Client: The target is an SH3b domain-containing protein from Neptuniibacter, possibly just one domain of it. What is the site like?

Target sequence: MAVDFYMVMVDSLNVRQGPSHSGHIITKAPQHQLVLETRREGDWSEIFYLDSHKANVKGWVYNRYIQPQTLTPDTVAESVFAINVSAAQPVCEGRSMITGGSLCYLDVTFAVQSKTGQQTDVQVNCWADFVVPGRDSVTPVQATMTKRYRLTPEGASDTMRLKAGLKQLLDSTTLNVAYYNCAAGQ

Starting minibinder: MSAREEMLLEDLEAYANLLSQLSNLIEYYSKRDSPVARRGKESAEDLYEYALEEYERVKRELAQ

Predicted complex (target, then binder):
């Protein structure tokens, strides 16, 4: 059995008895839950994890909503930056003149500081994955933005507007953000 | 070597590999300060405890 770690990227992922959308839902895995993939059948993965009560959960998920947790031990460096990230609710305000899809954004706010006080500059990369509710077969659309900031003793903070066009968003204005974050580096 | 022993040895190796990778993930998440890393660390620690218990169980069965 190959040991493959994945992370749940969507809010409240259905875990089912079988590898199909008609499979009985056993439970729902929370966003950012670490899971083991024990078997793969096409677009479906059998996963194993311990829930918040340490109970064993084994079942099938649509694997487009899990992402590999890749670890490269020799390239993992301790960050010299501390960063806190939050986001507003997503907004869809129009349609693309080119594609006809919905134009949506997420405002992501960060506050970043140097842990040592020595760094005077920081590069912040923020990203978000957008998912249309009820469309489990749709690959998330990623929006990303990178900016550099000068650090004062109080650090730096900003709000980045992460924009995406969603070709598959029907007439509904409801939008899920499966994942968002910001990373700080040199 | 019996089929039972072969299966237990395969399980033992699988749990040992799992423990090693979970140790690396726990270290990885420990170096980060975010809700994602906090959730990941907690999940990895729970899996580590589970895998260690299973590893020790398999060892006891092989000793019998």
């Amino acid at each position: 059995m190959a040991v493959d770690f994945y992370m749940v990227m969507v809010d409240s992922l259905n875990v089912r008895q079988g590898p199909s959308h008609s499979g009985h839902i056993i439970t729902k895995a929370p966003q950012h839950q670490l899971v083991l993939e024990t078997r793969r059948e096409g677009d479906w993965s059998e996963i194993f994890y311990l829930d918040s009560h340490k109970a064993n959960v084994k079942g099938w998920v649509y694997n487009r909503y899990i992402q590999p947790q890749t670890l490269t031990p020799d390239t993992v460096a301790e960050s010299v930056f501390a960063i806190n990230v939050s986001a507003a609710q997503p907004v869809c305000e129009g349609r693309s003149m080119i594609t006809g899809g919905s134009l949506c954004y997420l405002d992501v706010t960060f506050a970043v500081q140097s842990k040592t006080g020595q760094q005077t500059d920081v590069q912040v990369n923020c990203w978000a994955d957008f998912v249309v509710p009820g469309r489990d077969s749709v690959t998330p659309v990623q929006a990303t933005m990178t900016k550099r900031y000068r650090l004062t003793p109080e650090g730096a903070s900003d709000t980045m507007r992460l924009k995406a066009g969603l070709k598959q968003l029907l007439d509904s204005t409801t939008l899920n953000v499966a994942y968002y974050n910001c990373a700080a580096g040199q | 070597m019996s089929a039972r022993e072969e299966m237990l040895l395969e399980d033992l190796e699988a749990y040992a590999n799992l423990l090693s990778q979970l140790s690396n993930l726990i270290e990885y998440y420990s170096k980060r300060d975010s809700p994602v890393a906090r959730r990941g660390k907690e999940s990895a620690e729970d899996l580590y405890e589970y895998a260690l218990e299973e590893y020790e169980r398999v060892k006891r069965e092989l000793a019998q």

Consultant: The site lies on strands and adjoining loops, mixing hydrophobic residues such as Phe5, Met7 and Leu34 with polar ones such as Gln33, Lys54 and Gln69. The 64-residue binder lays two helices across it. All structures and binding effects here are computed, and none has been checked by experiment.

Client: What does Tyr29→Arg/Ala44→Ile do to the binder?

Consultant: It is predicted to weaken binding, so the starting design stays. Tyr29, on the first helix, rests against target Met7 and hydrogen-bonds to Gln69, while Ala44, on the second, only grazes target Leu34. The variant cannot be placed reliably, and neither substitution can be blamed separately.

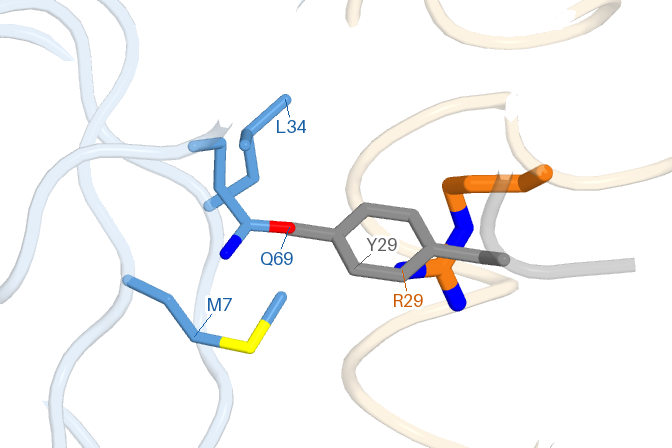
Tyr29→Arg near target Met7, Leu34 and Gln69, with the old side chain gray, the new one orange and target residues blue. In every panel, a dashed line is a polar contact in that particular model; some don't hold up in repeat predictions, and the text doesn't count them.

Client: And Tyr29→His alone?

Consultant: That design is predicted to bind worse and is dropped. Its position on the target is uncertain. Histidine is aromatic but shorter and more polar, so it may be unable to cover target Met7 while reaching Gln69.

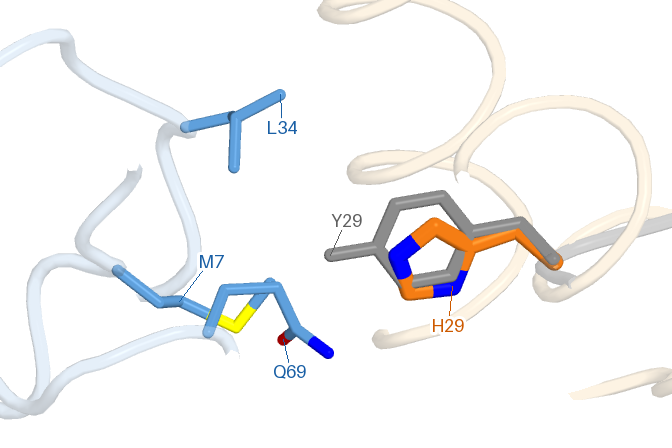
Tyr29→His laid onto the earlier pose, beside target Met7, Leu34 and Gln69.

Client: What about Val36→Arg?

Consultant: It is predicted to strengthen binding and gives the best design so far. On the second helix, valine touches target Met7, His32 and Tyr179. Arginine gives up Tyr179 but adds a hydrogen bond to Gln69, plausibly because its long stem can pack while its polar tip reaches further. Elsewhere, binder Leu47 gains target Leu34, and binder Tyr28 loses target Val76.

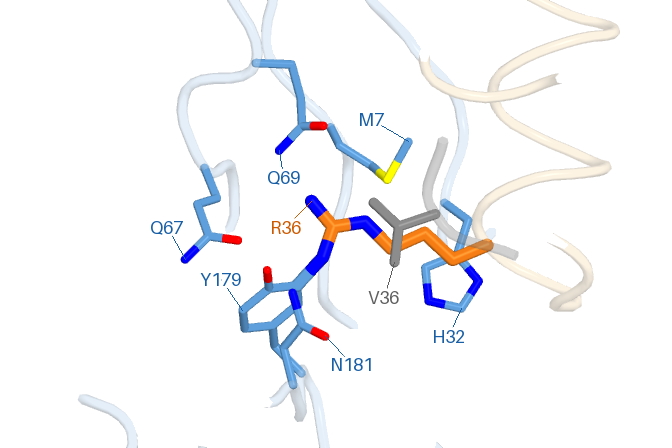
Val36→Arg with target residues including Met7, His32, Gln69 and Tyr179.

Client: With Arg36 in place, how does Gly40→Glu/Ser43→Gln fare?

Consultant: It is predicted to bind far worse and is discarded. Gly40 lies close to target Met7, His32 and Leu34, while Ser43 hydrogen-bonds to target Gln33 and touches Leu34. Larger side chains may crowd this stretch of the second helix, though there is no dependable pose to confirm it.

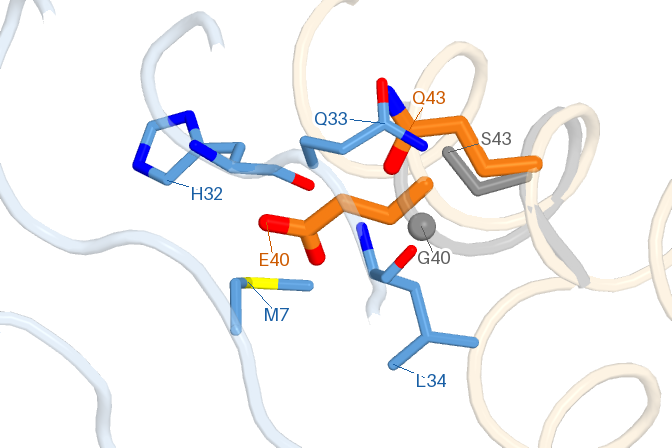
Gly40→Glu/Ser43→Gln laid onto the earlier pose, with target Met7, His32, Gln33 and Leu34.

Client: And Asn24→Asp/Arg39→Ala?

Consultant: Predicted binding is essentially unchanged, and neither is kept. Either residue at 24 merely brushes target Leu71. Alanine at 39 retains target His32 but loses Pro30, and binder Asp46 leaves target Leu50, suggesting that those lost contacts matter little.

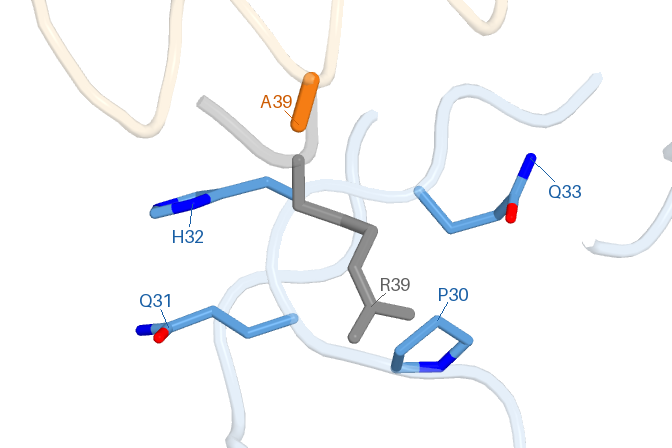
Arg39→Ala beside target Pro30, Gln31, His32 and Gln33.

Client: What happens with Asn17→Asp/Arg36→Asn?

Consultant: The design is inferior by the score and is set aside. Asn36 still meets target Met7 and His32 but lacks the bond to Gln69. Position 17, previously without a stable partner, skims target Met1. The binder shifts, its Arg39 bonding to the backbone of target Gln31 and its Leu47 leaving target Leu34. Either substitution could be responsible.

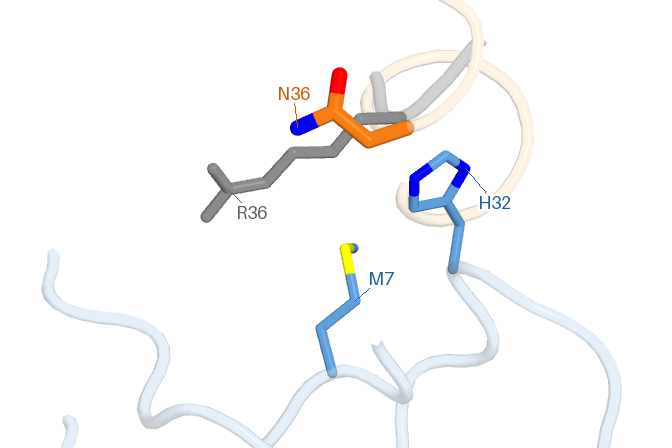
Arg36→Asn near target Met7 and His32, with the old binder laid onto the new pose.

Client: How about Tyr29→His/Ala44→Tyr?

Consultant: This pair is predicted to weaken binding greatly and is rejected. No trustworthy pose emerges. It removes the tyrosine that engages target Met7 and Gln69, and a bulky ring at 44 may also crowd target Leu34.

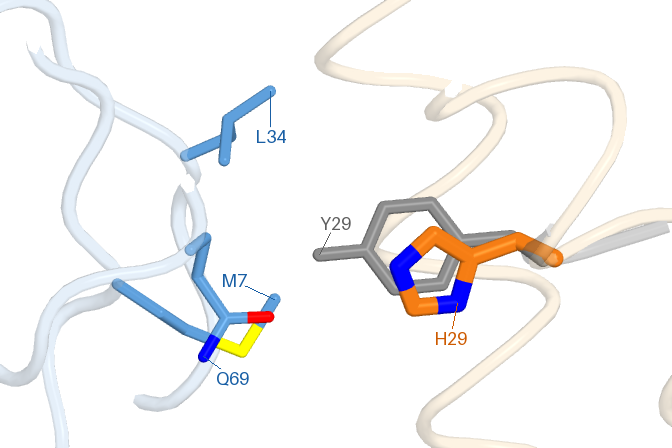
Tyr29→His overlaid on the earlier pose, with target Met7, Leu34 and Gln69.

Client: And Leu22→Phe/Tyr29→Leu?

Consultant: It is predicted to bind much worse, so neither is adopted. Leu22 sits against target Phe5, where a rigid ring might fit poorly, and leucine at 29 has no hydroxyl to offer target Gln69. Both explanations are tentative because the variant's placement is unreliable.

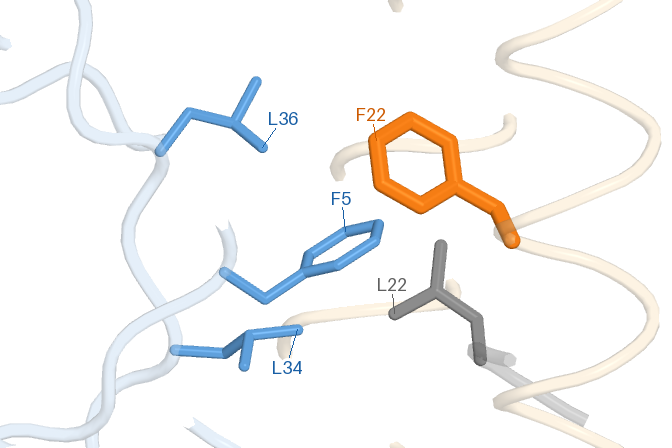
Leu22→Phe beside target Phe5, Leu34 and Leu36.

Client: What does Asn24→Arg/Arg39→Lys do?

Consultant: It is predicted to strengthen binding, and both carry forward. Where asparagine grazes target Leu71, the longer Arg24 lies against Trp127, a common pairing for arginine. Lys39 keeps target His32 and trades Pro30 for packing and a hydrogen bond with Gln33. Binder Ser23 also gains a hydrogen bond to target Asp129, while binder Tyr48 and Glu49 reach target Pro140 and Val138, respectively. The broader interface may explain the pair's advantage.

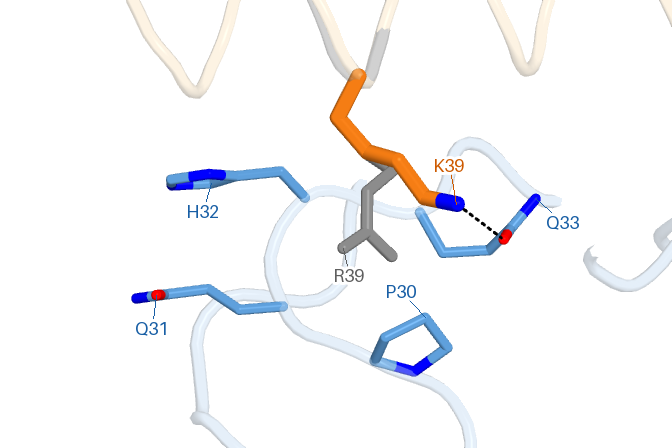
Arg39→Lys near target Pro30, His32 and Gln33, with the old binder laid onto the new pose.

Client: And Glu5→Arg/Leu18→Met?

Consultant: This is superior by the score and becomes the best design so far. Binder position 5 has no lasting contact either way. Met18 keeps leucine's contacts with target Phe5 and Leu36 and adds Val3, perhaps because its flexible chain follows the hydrophobic surface better, though its effect is not isolated. Binder Arg36 loses its bond to target Gln69 in this model.

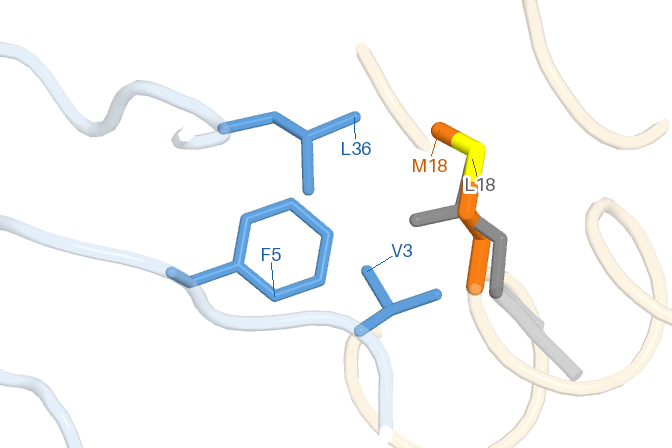
Leu18→Met with target Val3, Phe5 and Leu36.

Client: What about Ala14→Thr/Asn17→Glu?

Consultant: The design is predicted to bind better, and both first-helix substitutions are kept. Thr14, like alanine, only brushes target Val3, and now Met1 too. Glu17 turns a glancing contact with target Val3 into real packing, possibly through its longer stem.

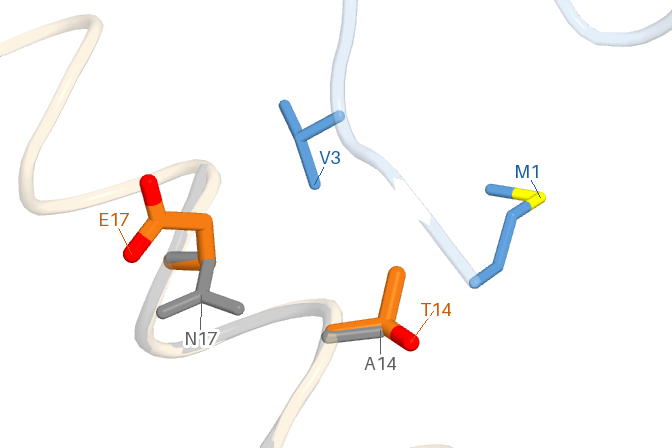
Ala14→Thr/Asn17→Glu beside target Met1 and Val3.

Client: How does Tyr29→Asp/Glu49→Trp compare?

Consultant: It is predicted to weaken binding and goes no further. Asp29 loses target Met7 and Gln69, while uncharged Trp49 gives up the salt bridge to target Lys54 and the contact with Val138. Binder Asp46 takes over the salt bridge, apparently without making up the losses, and binder Ser43 loses its bond to target Gln33.

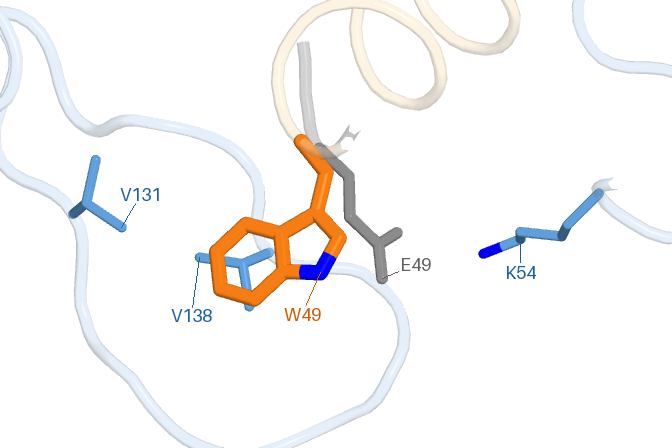
Glu49→Trp with target Lys54, Val131 and Val138.

Client: And Arg36→Glu?

Consultant: It is about level by the score, so arginine stays. In the best design so far, Arg36 again bonds to target Gln69. Glutamate lacks that bond but still touches target Met7 and His32, suggesting that neither the bond nor the positive charge is essential at this stage.

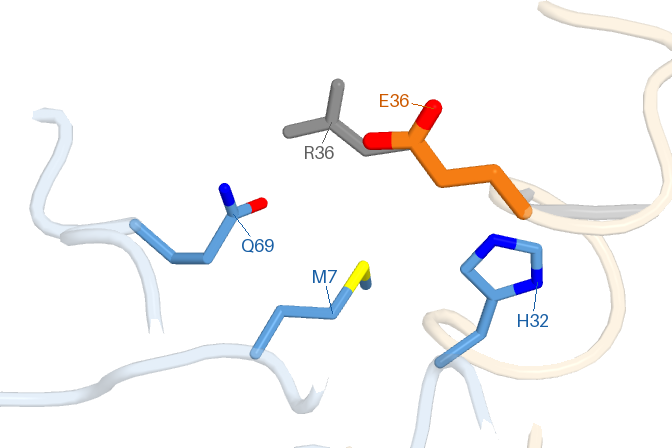
Arg36→Glu beside target Met7, His32 and Gln69.

Client: What about Arg36→Ala/Leu52→Ser?

Consultant: Predicted binding hardly moves, and the pair is not kept. Ala36 retains only target His32, and Ser52 loses leucine's contact with target Ala178. New contacts may compensate: binder Arg24 bonds to the backbone of target Leu71, and binder Leu47 meets target Leu50.

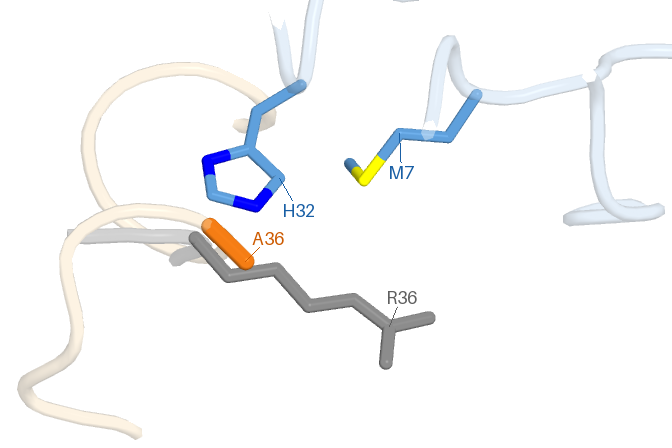
Arg36→Ala near target Met7 and His32, with the old binder laid onto the new pose.

Client: How does Tyr29→Leu/Glu45→Val fare?

Consultant: It is far inferior by the score and is dropped. Leu29 holds neither target Met7 nor Gln69, and Val45 loses a faint contact with target Thr139. Binder Tyr28 gains target Pro73, but binder Leu25 comes away from target Phe5 and Leu71, so Tyr29 may help seat the neighboring helical turn.

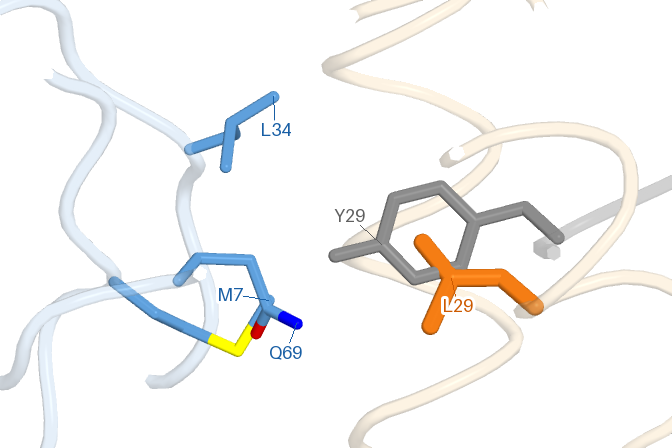
Tyr29→Leu with target Met7, Leu34 and Gln69.

Client: And Asp46→Tyr?

Consultant: It is predicted to bind about equally well, so aspartate remains. Both touch target Leu50 and Lys54, and the larger ring also reaches Asp51 and Ser52. Covering those polar residues may cost as much in lost hydration as it gains in packing.

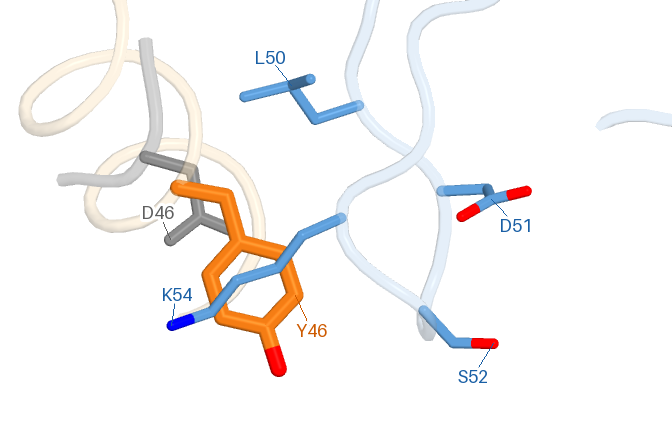
Asp46→Tyr beside target Leu50, Asp51, Ser52 and Lys54.

Client: What does Glu17→Phe/Arg36→Leu do?

Consultant: It is predicted to weaken binding sharply and is rejected. Leu36 keeps target Met7 and His32 without bonding to Gln69, while position 17 moves from target Val3 to Met1. The pose shifts, and binder Met18 and Gln21 also lose target Val3, including Gln21's hydrogen bond to its backbone. Since position 36 tolerates glutamate, Phe17 is the likelier cause, though it is not tested alone.

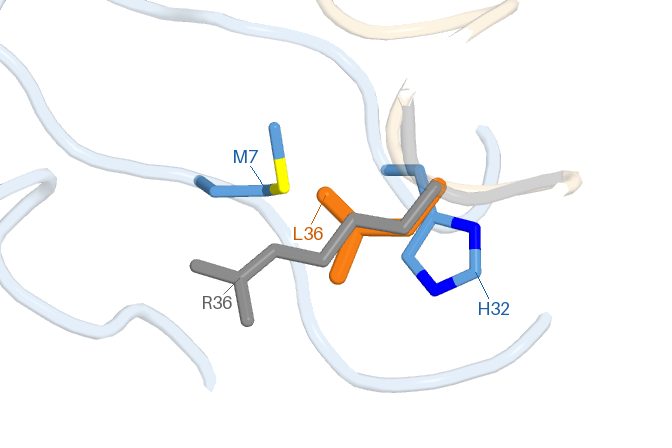
Arg36→Leu near target Met7 and His32, with the old binder laid onto the new pose.

Client: Which design is best overall?

Consultant: The one carrying Glu5→Arg/Ala14→Thr/Asn17→Glu/Leu18→Met/Asn24→Arg/Val36→Arg/Arg39→Lys. It is predicted to bind far better than the start, with a confidently modeled interface.

Final sequence: MSARREMLLEDLETYAEMLSQLSRLIEYYSKRDSPRARKGKESAEDLYEYALEEYERVKRELAQ

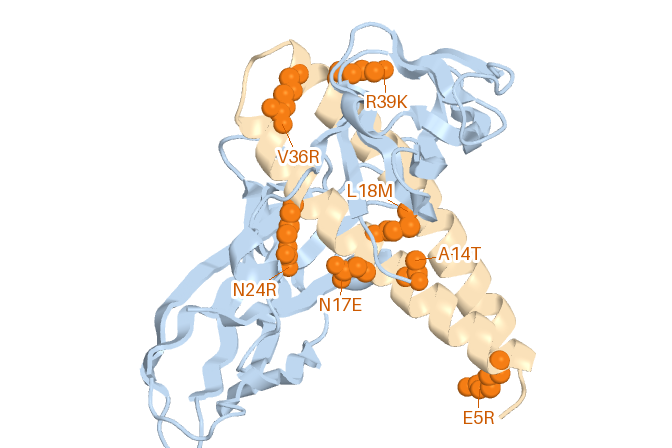
The final complex, with the target pale blue, the binder pale orange and side chains that differ from the start as orange spheres.

Client: So what does this target want from a binder?

Consultant: On the first helix, the predictions favor hydrophobic Met18, Leu22 and Leu25 around target Phe5, with binder Glu17 and Gln21 holding target Val3. They favor tyrosine at 29, whose ring and hydroxyl suit target Met7 and Gln69. Every design replacing it is predicted to bind worse, although only histidine is tested alone. Arg24 and Lys39 are favored as a pair.

On the second helix, they favor small residues at 40, 43 and 44, with Ser43 bonding to target Gln33, hydrophobic Leu47 and Tyr50 against target Phe48, and an acidic residue at 49 facing target Lys54. Arginine beats valine at 36, but that position later tolerates glutamate, just as 46 tolerates tyrosine. The predictions argue against removing Tyr29 and, less certainly because the substitutions come in pairs, against bulk at 40, 43 and 44 or aromatic rings at 17, 22 and 49.